Interviewer: The target is an FLZ-type domain-containing protein from metagenomes, possibly just one domain of it.

Target sequence: MDIPMTKTTEIPVHCWHCGEQFYIEIANVTAGKLFCSDKCREDNLKDEIKIEKERREKEYSNEKTNHPN

Starting nanobody, numbered sequentially like the target: EVQLLESGGGLVQPGGSLRLSCAASGRTDSILRTGWFRQAPGKGREFVATIKVVGGNTYYGDSVKGRFTISRDNSKNTAYLQMNSLRAEDTAVYYCAAINEYRYLFVRSEYYDYWGQGTQVTVSS

Predicted structure:
Amino acid sequence: MDIPMTKTTEIPVHCWHCGEQFYIEIANVTAGKLFCSDKCREDNLKDEIKIEKERREKEYSNEKTNHPN
Amino acid sequence: EVQLLESGGGLVQPGGSLRLSCAASGRTDSILRTGWFRQAPGKGREFVATIKVVGGNTYYGDSVKGRFTISRDNSKNTAYLQMNSLRAEDTAVYYCAAINEYRYLFVRSEYYDYWGQGTQVTVSS
Repeated sequence: MDIPMTKTTEIPVHCWHCGEQFYIEIANVTAGKLFCSDKCREDNLKDEIKIEKERREKEYSNEKTNHPN
Repeated sequence: EVQLLESGGGLVQPGGSLRLSCAASGRTDSILRTGWFRQAPGKGREFVATIKVVGGNTYYGDSVKGRFTISRDNSKNTAYLQMNSLRAEDTAVYYCAAINEYRYLFVRSEYYDYWGQGTQVTVSS
């Protein structure tokens, strides 16, 4: 009995970065972020690095202003 | 744990506007994505809009694209839904929701971890 794998092995998912729907084989679904393209993956990483740098700068500035005595 | 509190619902005439707010409290640093869903009487919960916390990228349901705008003020841990050009079919209870884990089906309500109580929006003459 042959099961038509191409009809049941892909599912629609949404790109974590841009939100657009794309299809991925069920076997390739992993925990974590899925991206429709290398560009979206790279742009998301740039955003994450930028936010982490801003968080560290805010944390450093708070230590200067909130330092006891 | 995260608590979400919606506000801003009400009665409005067709063509009018409303702005909904969703204030988050508790472990808000765990929120990765905020979304809005709506449920009209006798219907299932419909995806409206979602916003990614890091970067602020947005995605909209087809029925509201071009009329609704989701935004977020990260310093206040508050998401907003600006609803313009309202129509009778926009009448629903609007729910704010949040995801604290990565999900690939974030247009589906069952993948959101935290939910507000809902706020009624009624578009009527």

Designer: None of these binders has been made or assayed, so every structure and binding effect is a prediction.

Interviewer: The first step combines Tyr59→Gly in CDR2 and Tyr102→Gly in CDR3. Tyr59 rests on the target's His14, Gly19 and Glu20, and Tyr102 on its Trp16, Gly32 and Lys33. How does the variant rank against the start?

Designer: Far below it in predicted binding, with no reliable docking arrangement. Glycine removes both rings and loosens the backbone, and either site could be responsible.

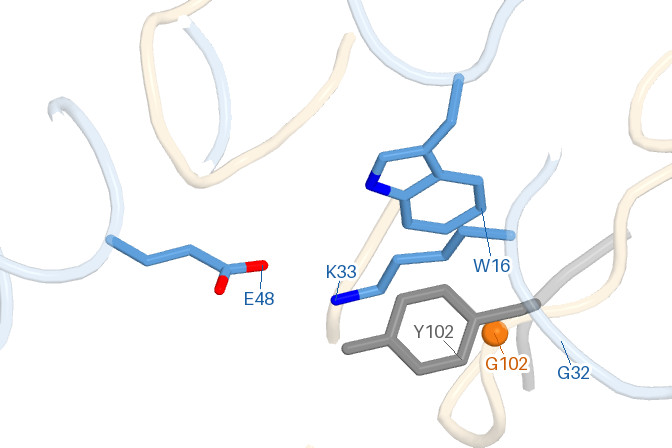
Tyr102→Gly beside target Trp16, Gly32, Lys33 and Glu48, with the old side chain gray, the new one orange and target residues blue. Throughout, dashed lines are the polar contacts of just the one model drawn; the text counts only contacts that most of the models share.

Interviewer: Next come Phe106→Val and Val107→Ile in CDR3. Phe106 lies across the target's His14, Cys15, Trp16 and Gly19, while Val107 touches His14. Is binding diminished?

Designer: Yes, the predicted loss is large, and the complex becomes too uncertain to read. Valine probably cannot cover the surface that a flat ring does, though this pair doesn't separate the replacements.

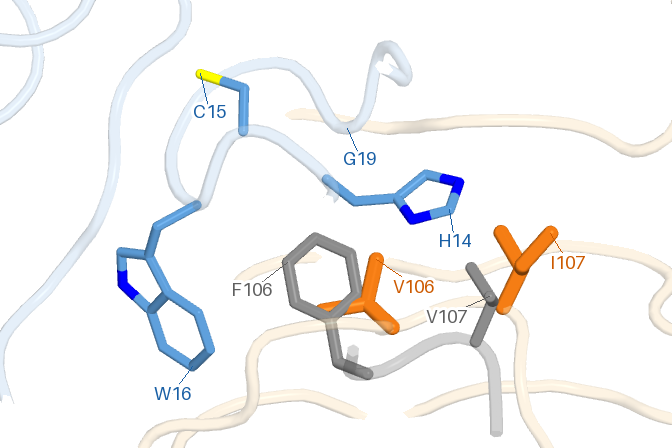
Phe106→Val and Val107→Ile with target His14, Cys15, Trp16 and Gly19.

Interviewer: Do Tyr102→Pro and Arg103→His help or hurt? The tyrosine meets the target's Trp16, Gly32 and Lys33, and the arginine only grazes Trp16.

Designer: They help in the model, and this becomes the running best. Pro102 keeps the tyrosine's partners, His103 brushes target Trp16 and Gly32, and binder Asn57 gains a hydrogen bond to target His17. Proline may steady CDR3, but the credit belongs to the pair.

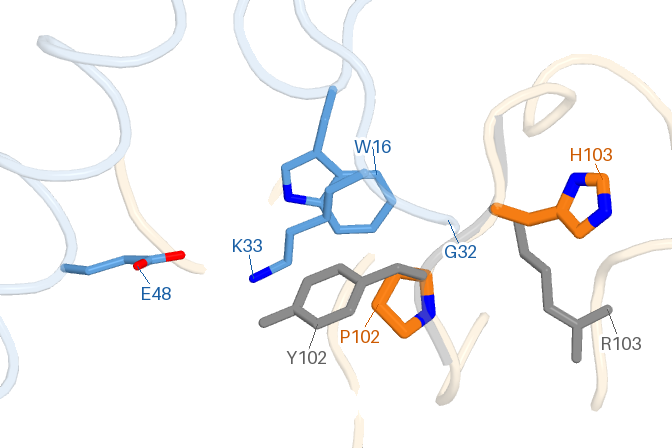
Tyr102→Pro and Arg103→His with target Trp16, Gly32, Lys33 and Glu48.

Interviewer: What's the likely effect of Val107→Ile alone, where the valine touches target His14?

Designer: Likely no real change, so valine stays. Isoleucine makes the same contact, and its extra carbon seems to add nothing. That points to Phe106→Val as the main trouble in the earlier pair.

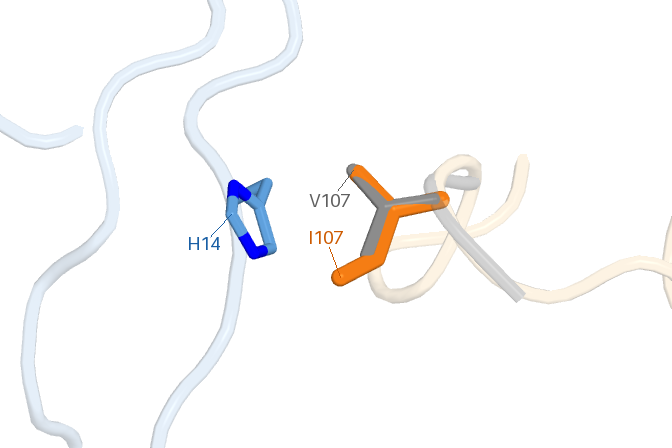
Val107→Ile beside target His14.

Interviewer: Now Pro102→Ala with Tyr104→Arg. Pro102 sits against the target's Trp16, Gly32 and Lys33. Tyr104 nestles among its Val13, Val29 and Leu34 and forms backbone-to-backbone hydrogen bonds with His14 and Gly32. Does the nanobody bind better?

Designer: No, it is predicted to bind far worse. Both new residues keep their packing partners, but the backbone bond to target Gly32 disappears. Arginine brings charge into a greasy patch and alanine gives up proline's rigidity, so both could contribute.

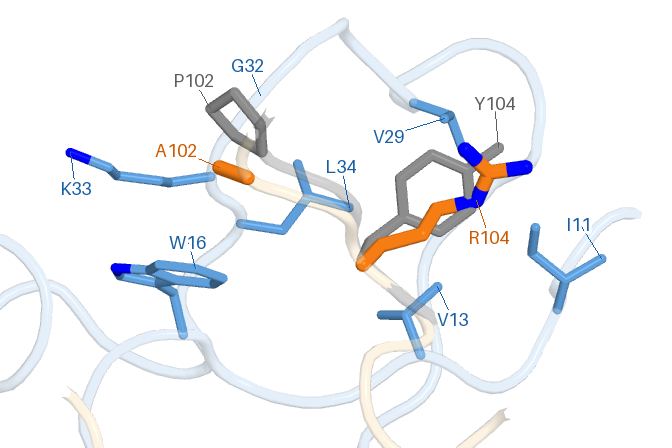
Pro102→Ala and Tyr104→Arg with target Ile11, Val13, Trp16, Val29, Gly32, Lys33 and Leu34.

Interviewer: In CDR2, Asn57 touches target His17 and hydrogen-bonds to it. How would you categorise Asn57→Ser?

Designer: As affinity-reducing in the prediction, so it is dropped. Serine still touches His17 and bonds to its backbone, while binder Lys52 gains a salt bridge with target Asp47. Those contacts don't explain the loss.

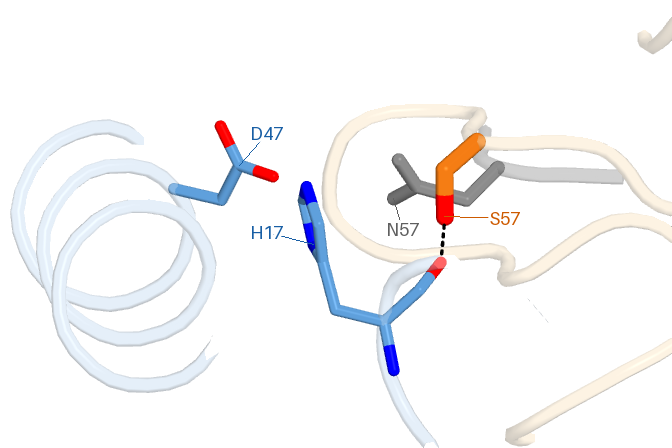
Asn57→Ser with target His17 and Asp47.

Interviewer: Where does Leu32→Glu with Asn57→Thr rank? Leu32, in CDR1, leans on target Trp16, and Asn57 again starts against target His17.

Designer: Above the running best in computed binding, so both carry forward. Binder Glu32 still leans on Trp16 and adds a salt bridge with target Lys33. Thr57 bonds to the His17 backbone, and binder Lys52 pairs with target Asp47, while Pro102 stops packing against target Gly32. Serine produced the same His17 and Asp47 contacts without benefit, so I suspect the new Lys33 pairing or threonine's methyl group, though neither is isolated.

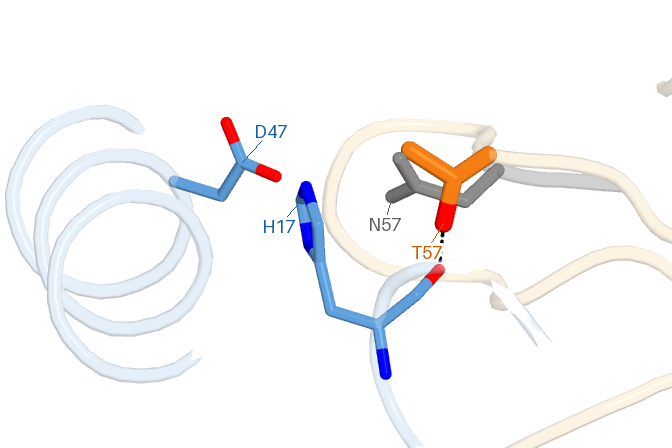
Asn57→Thr with target His17 and Asp47.

Interviewer: Take Phe106→Tyr and Val107→Asn. The phenylalanine covers the target's His14, Cys15, Trp16 and Gly19, and the valine adjoins His14. Is binding weakened?

Designer: Yes, sharply, by prediction, and no trustworthy binding geometry emerges. Both replacements add polar groups where nonpolar side chains lay. The hydroxyl might not fit, or asparagine might be costly to shield from water.

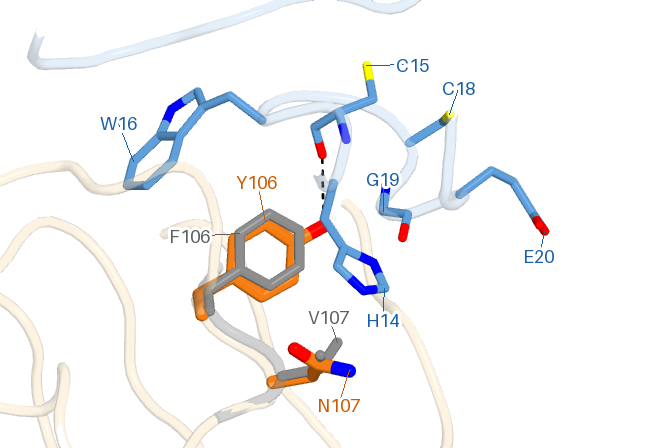
Phe106→Tyr and Val107→Asn with target His14, Cys15, Trp16, Cys18, Gly19 and Glu20.

Interviewer: Does Thr58→Ser with Tyr59→Gly hurt or help? Thr58 hardly reaches target Cys18, while Tyr59 lies over target His14, Gly19 and Glu20.

Designer: It hurts modelled binding badly. Ser58 remains marginal, and Gly59 has no lasting contact with the target. Both variants containing Tyr59→Gly fall steeply, which suggests the ring matters, although it is never removed alone.

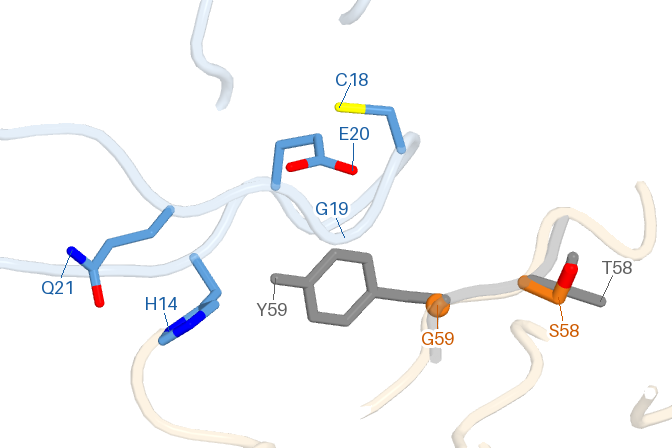
Thr58→Ser and Tyr59→Gly with target His14, Cys18, Gly19, Glu20 and Gln21.

Interviewer: What should we expect from His103→Tyr and Tyr104→Gln? His103 skims the target's Trp16 and Gly32. Tyr104 packs against its Val13, Val29 and Leu34, with backbone bonds to His14 and Gly32.

Designer: Likely a large loss in binding, with the nanobody's placement left uncertain. Glutamine, like arginine, seems a poor match for that hydrophobic patch, but the bulkier residue at 103 may share the blame.

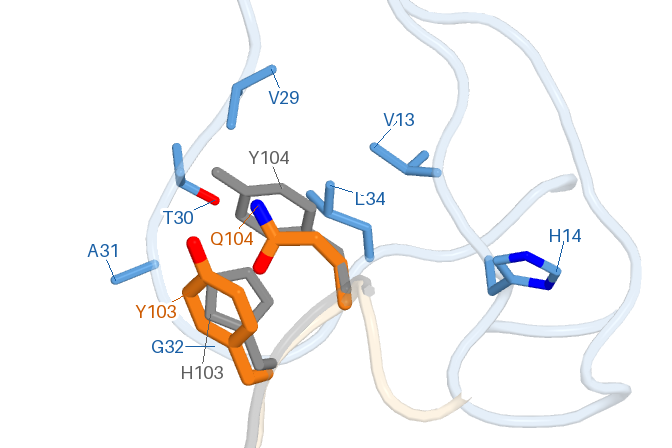
His103→Tyr and Tyr104→Gln with target Val13, His14, Val29, Thr30, Ala31, Gly32 and Leu34.

Interviewer: Is binding better with Tyr104→Phe alone, starting from those same contacts?

Designer: No, it is predicted to be about the same, and tyrosine stays. Phenylalanine preserves the hydrophobic packing and the backbone bonds. The hydroxyl therefore looks dispensable, with the ring and main chain doing the work.

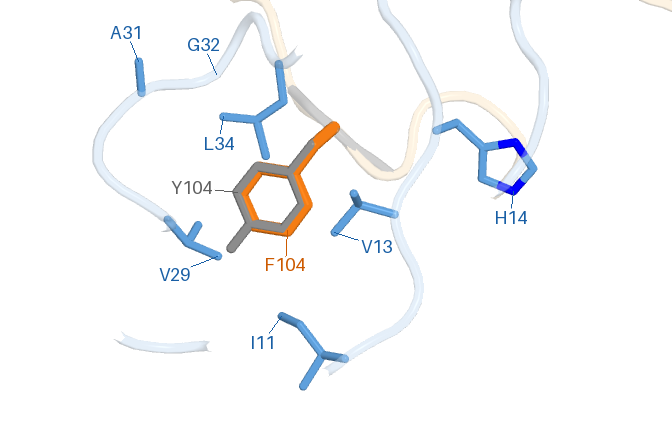
Tyr104→Phe with target Ile11, Val13, His14, Val29, Ala31, Gly32 and Leu34.

Interviewer: Val107 still rests on target His14. Is Val107→Glu affinity-enhancing, reducing or neutral?

Designer: Affinity-reducing, as modelled. Glutamate keeps the contact and even adds a hydrogen bond to His14. Perhaps that bond cannot repay the cost of pulling water off a charged group, a cost that valine and isoleucine avoid.

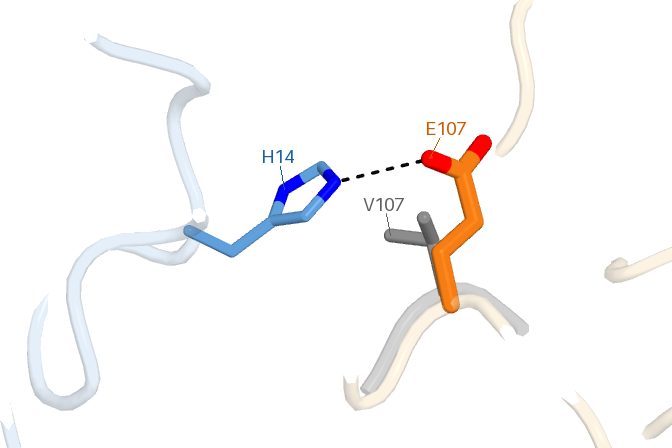
Val107→Glu beside target His14.

Interviewer: Then Arg33→Met in CDR1 with Val54→Trp in CDR2. Arg33 lies against target Trp16 and hydrogen-bonds to its backbone. Val54 meets the target's helical Asp47, Glu48 and Ile51. How does this rank?

Designer: Far below the running best in predicted binding, without a dependable model of the complex. Methionine cannot reproduce arginine's side-chain hydrogen bond, and tryptophan may crowd the helix. Either could be enough.

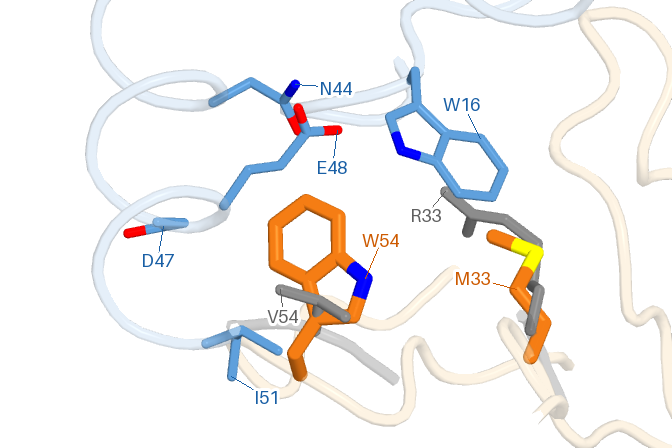
Arg33→Met and Val54→Trp with target Trp16, Asn44, Asp47, Glu48 and Ile51.

Interviewer: Is binding diminished by Val54→Ala, at that same spot against target Asp47, Glu48 and Ile51?

Designer: No, it is predicted to improve, giving a new running best. Alanine keeps those partners, and binder Asp29 in CDR1 now packs against target Arg55 and hydrogen-bonds to it through its own backbone. The smaller side chain probably lets the helix settle closer, even though binder Glu32 ends up near the like-charged target Glu48.

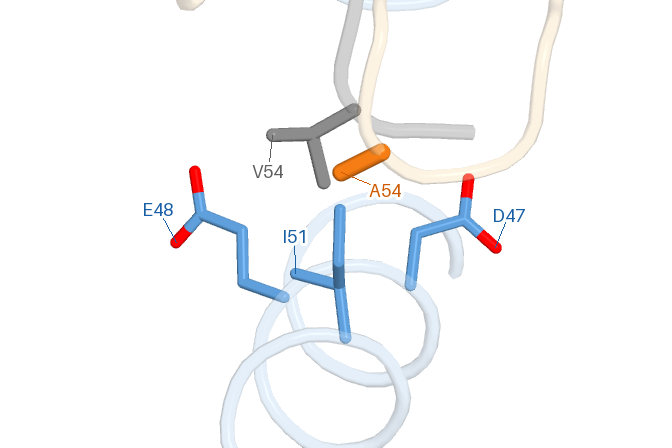
Val54→Ala with target Asp47, Glu48 and Ile51.

Interviewer: Do Asp29→Gly and Ile99→Trp help or hurt? Asp29 has those contacts with target Arg55 but also sits near the negative target Glu59. Ile99, in CDR3, scarcely touches target Trp16.

Designer: They hurt greatly in the prediction. Gly29 retains the backbone bond but loses the packing on Arg55. Trp99 finds no stable target contact, although Pro102 regains target Gly32. The lost packing could outweigh any relief from charge repulsion, or tryptophan could disturb CDR3.

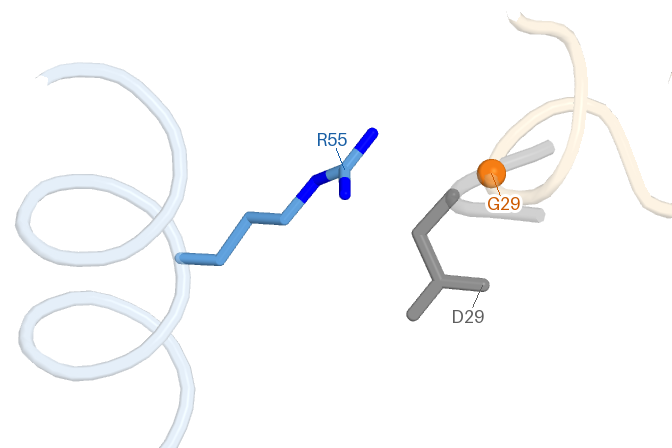
Asp29→Gly beside target Arg55.

Interviewer: What's the likely effect of Thr58→Asp with Pro102→Leu? Thr58 is just within reach of target Cys18, and Pro102 rests on target Trp16 and Lys33.

Designer: Likely a steep loss in binding. Asp58 stays peripheral, and Leu102 touches target Trp16, Gly32 and Lys33, but binder Tyr104 loses its backbone bond to Gly32. That bond also vanishes in the Pro102→Ala variant, so proline may help position the loop. The new charge at 58 could matter too.

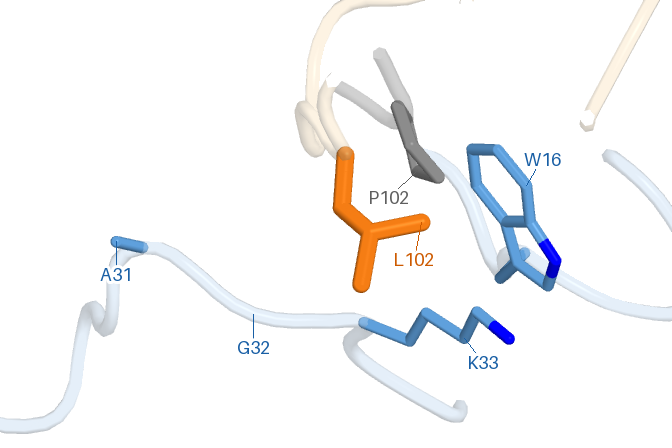
Pro102→Leu with target Trp16, Ala31, Gly32 and Lys33.

Interviewer: Does the nanobody bind better with Ala54→Ile, where alanine fits against target Asp47, Glu48 and Ile51?

Designer: No, worse in the model. Isoleucine touches Asp47 and Glu48 but loses Ile51. Binder Asp29 lets go of target Arg55, and binder Glu32 moves away from Glu48. This reverses the changes seen with alanine, supporting the idea that bulk here holds the helix away.

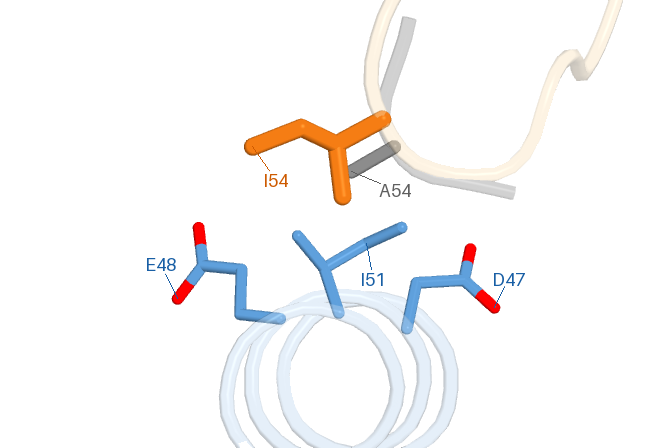
Ala54→Ile with target Asp47, Glu48 and Ile51.

Interviewer: Which design is best overall?

Designer: The one carrying Leu32→Glu, Val54→Ala, Asn57→Thr, Tyr102→Pro and Arg103→His. Its predicted binding is far better than the start's, and its interface is modelled with confidence.

Final sequence: EVQLLESGGGLVQPGGSLRLSCAASGRTDSIERTGWFRQAPGKGREFVATIKVAGGTTYYGDSVKGRFTISRDNSKNTAYLQMNSLRAEDTAVYYCAAINEPHYLFVRSEYYDYWGQGTQVTVSS

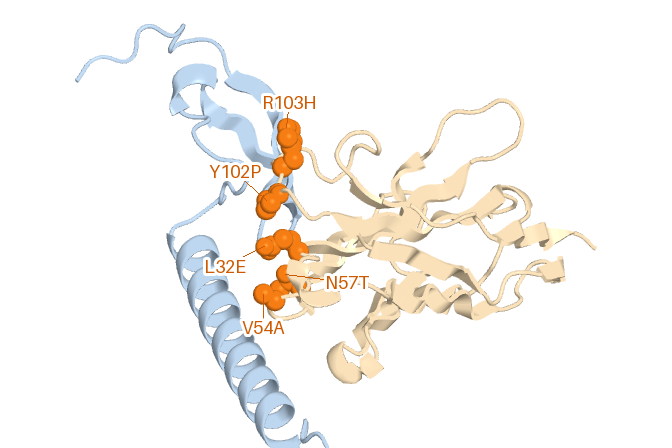
The whole final complex, with the target pale blue, the binder pale orange and side chains that differ from the start as orange spheres.

Interviewer: What does this target want from a binder?

Designer: The predictions favor rings over its strand and loop surface: Tyr59 and Phe106 around target His14 and Gly19, and tyrosine or phenylalanine at 104 against target Val13, Val29 and Leu34. They favor valine or isoleucine at 107, and a CDR3 shape that preserves the backbone bonds from 104, probably helped by Pro102.

Around target Trp16 and His17, the favored design keeps binder Arg33, Lys52 and Thr57 as hydrogen-bonding partners. Binder Glu32 pairs with target Lys33, and Lys52 with target Asp47. Against the helix, position 54 does best as a small alanine, which appears to let binder Asp29 reach target Arg55.

The predictions argue against bulk at 54, serine at 57 and glutamate at 107. Less directly, since the evidence comes from paired replacements, they disfavor losing the rings at 59 or 106 and putting polar side chains at 104. An added hydrogen bond or salt bridge does not by itself ensure better predicted binding.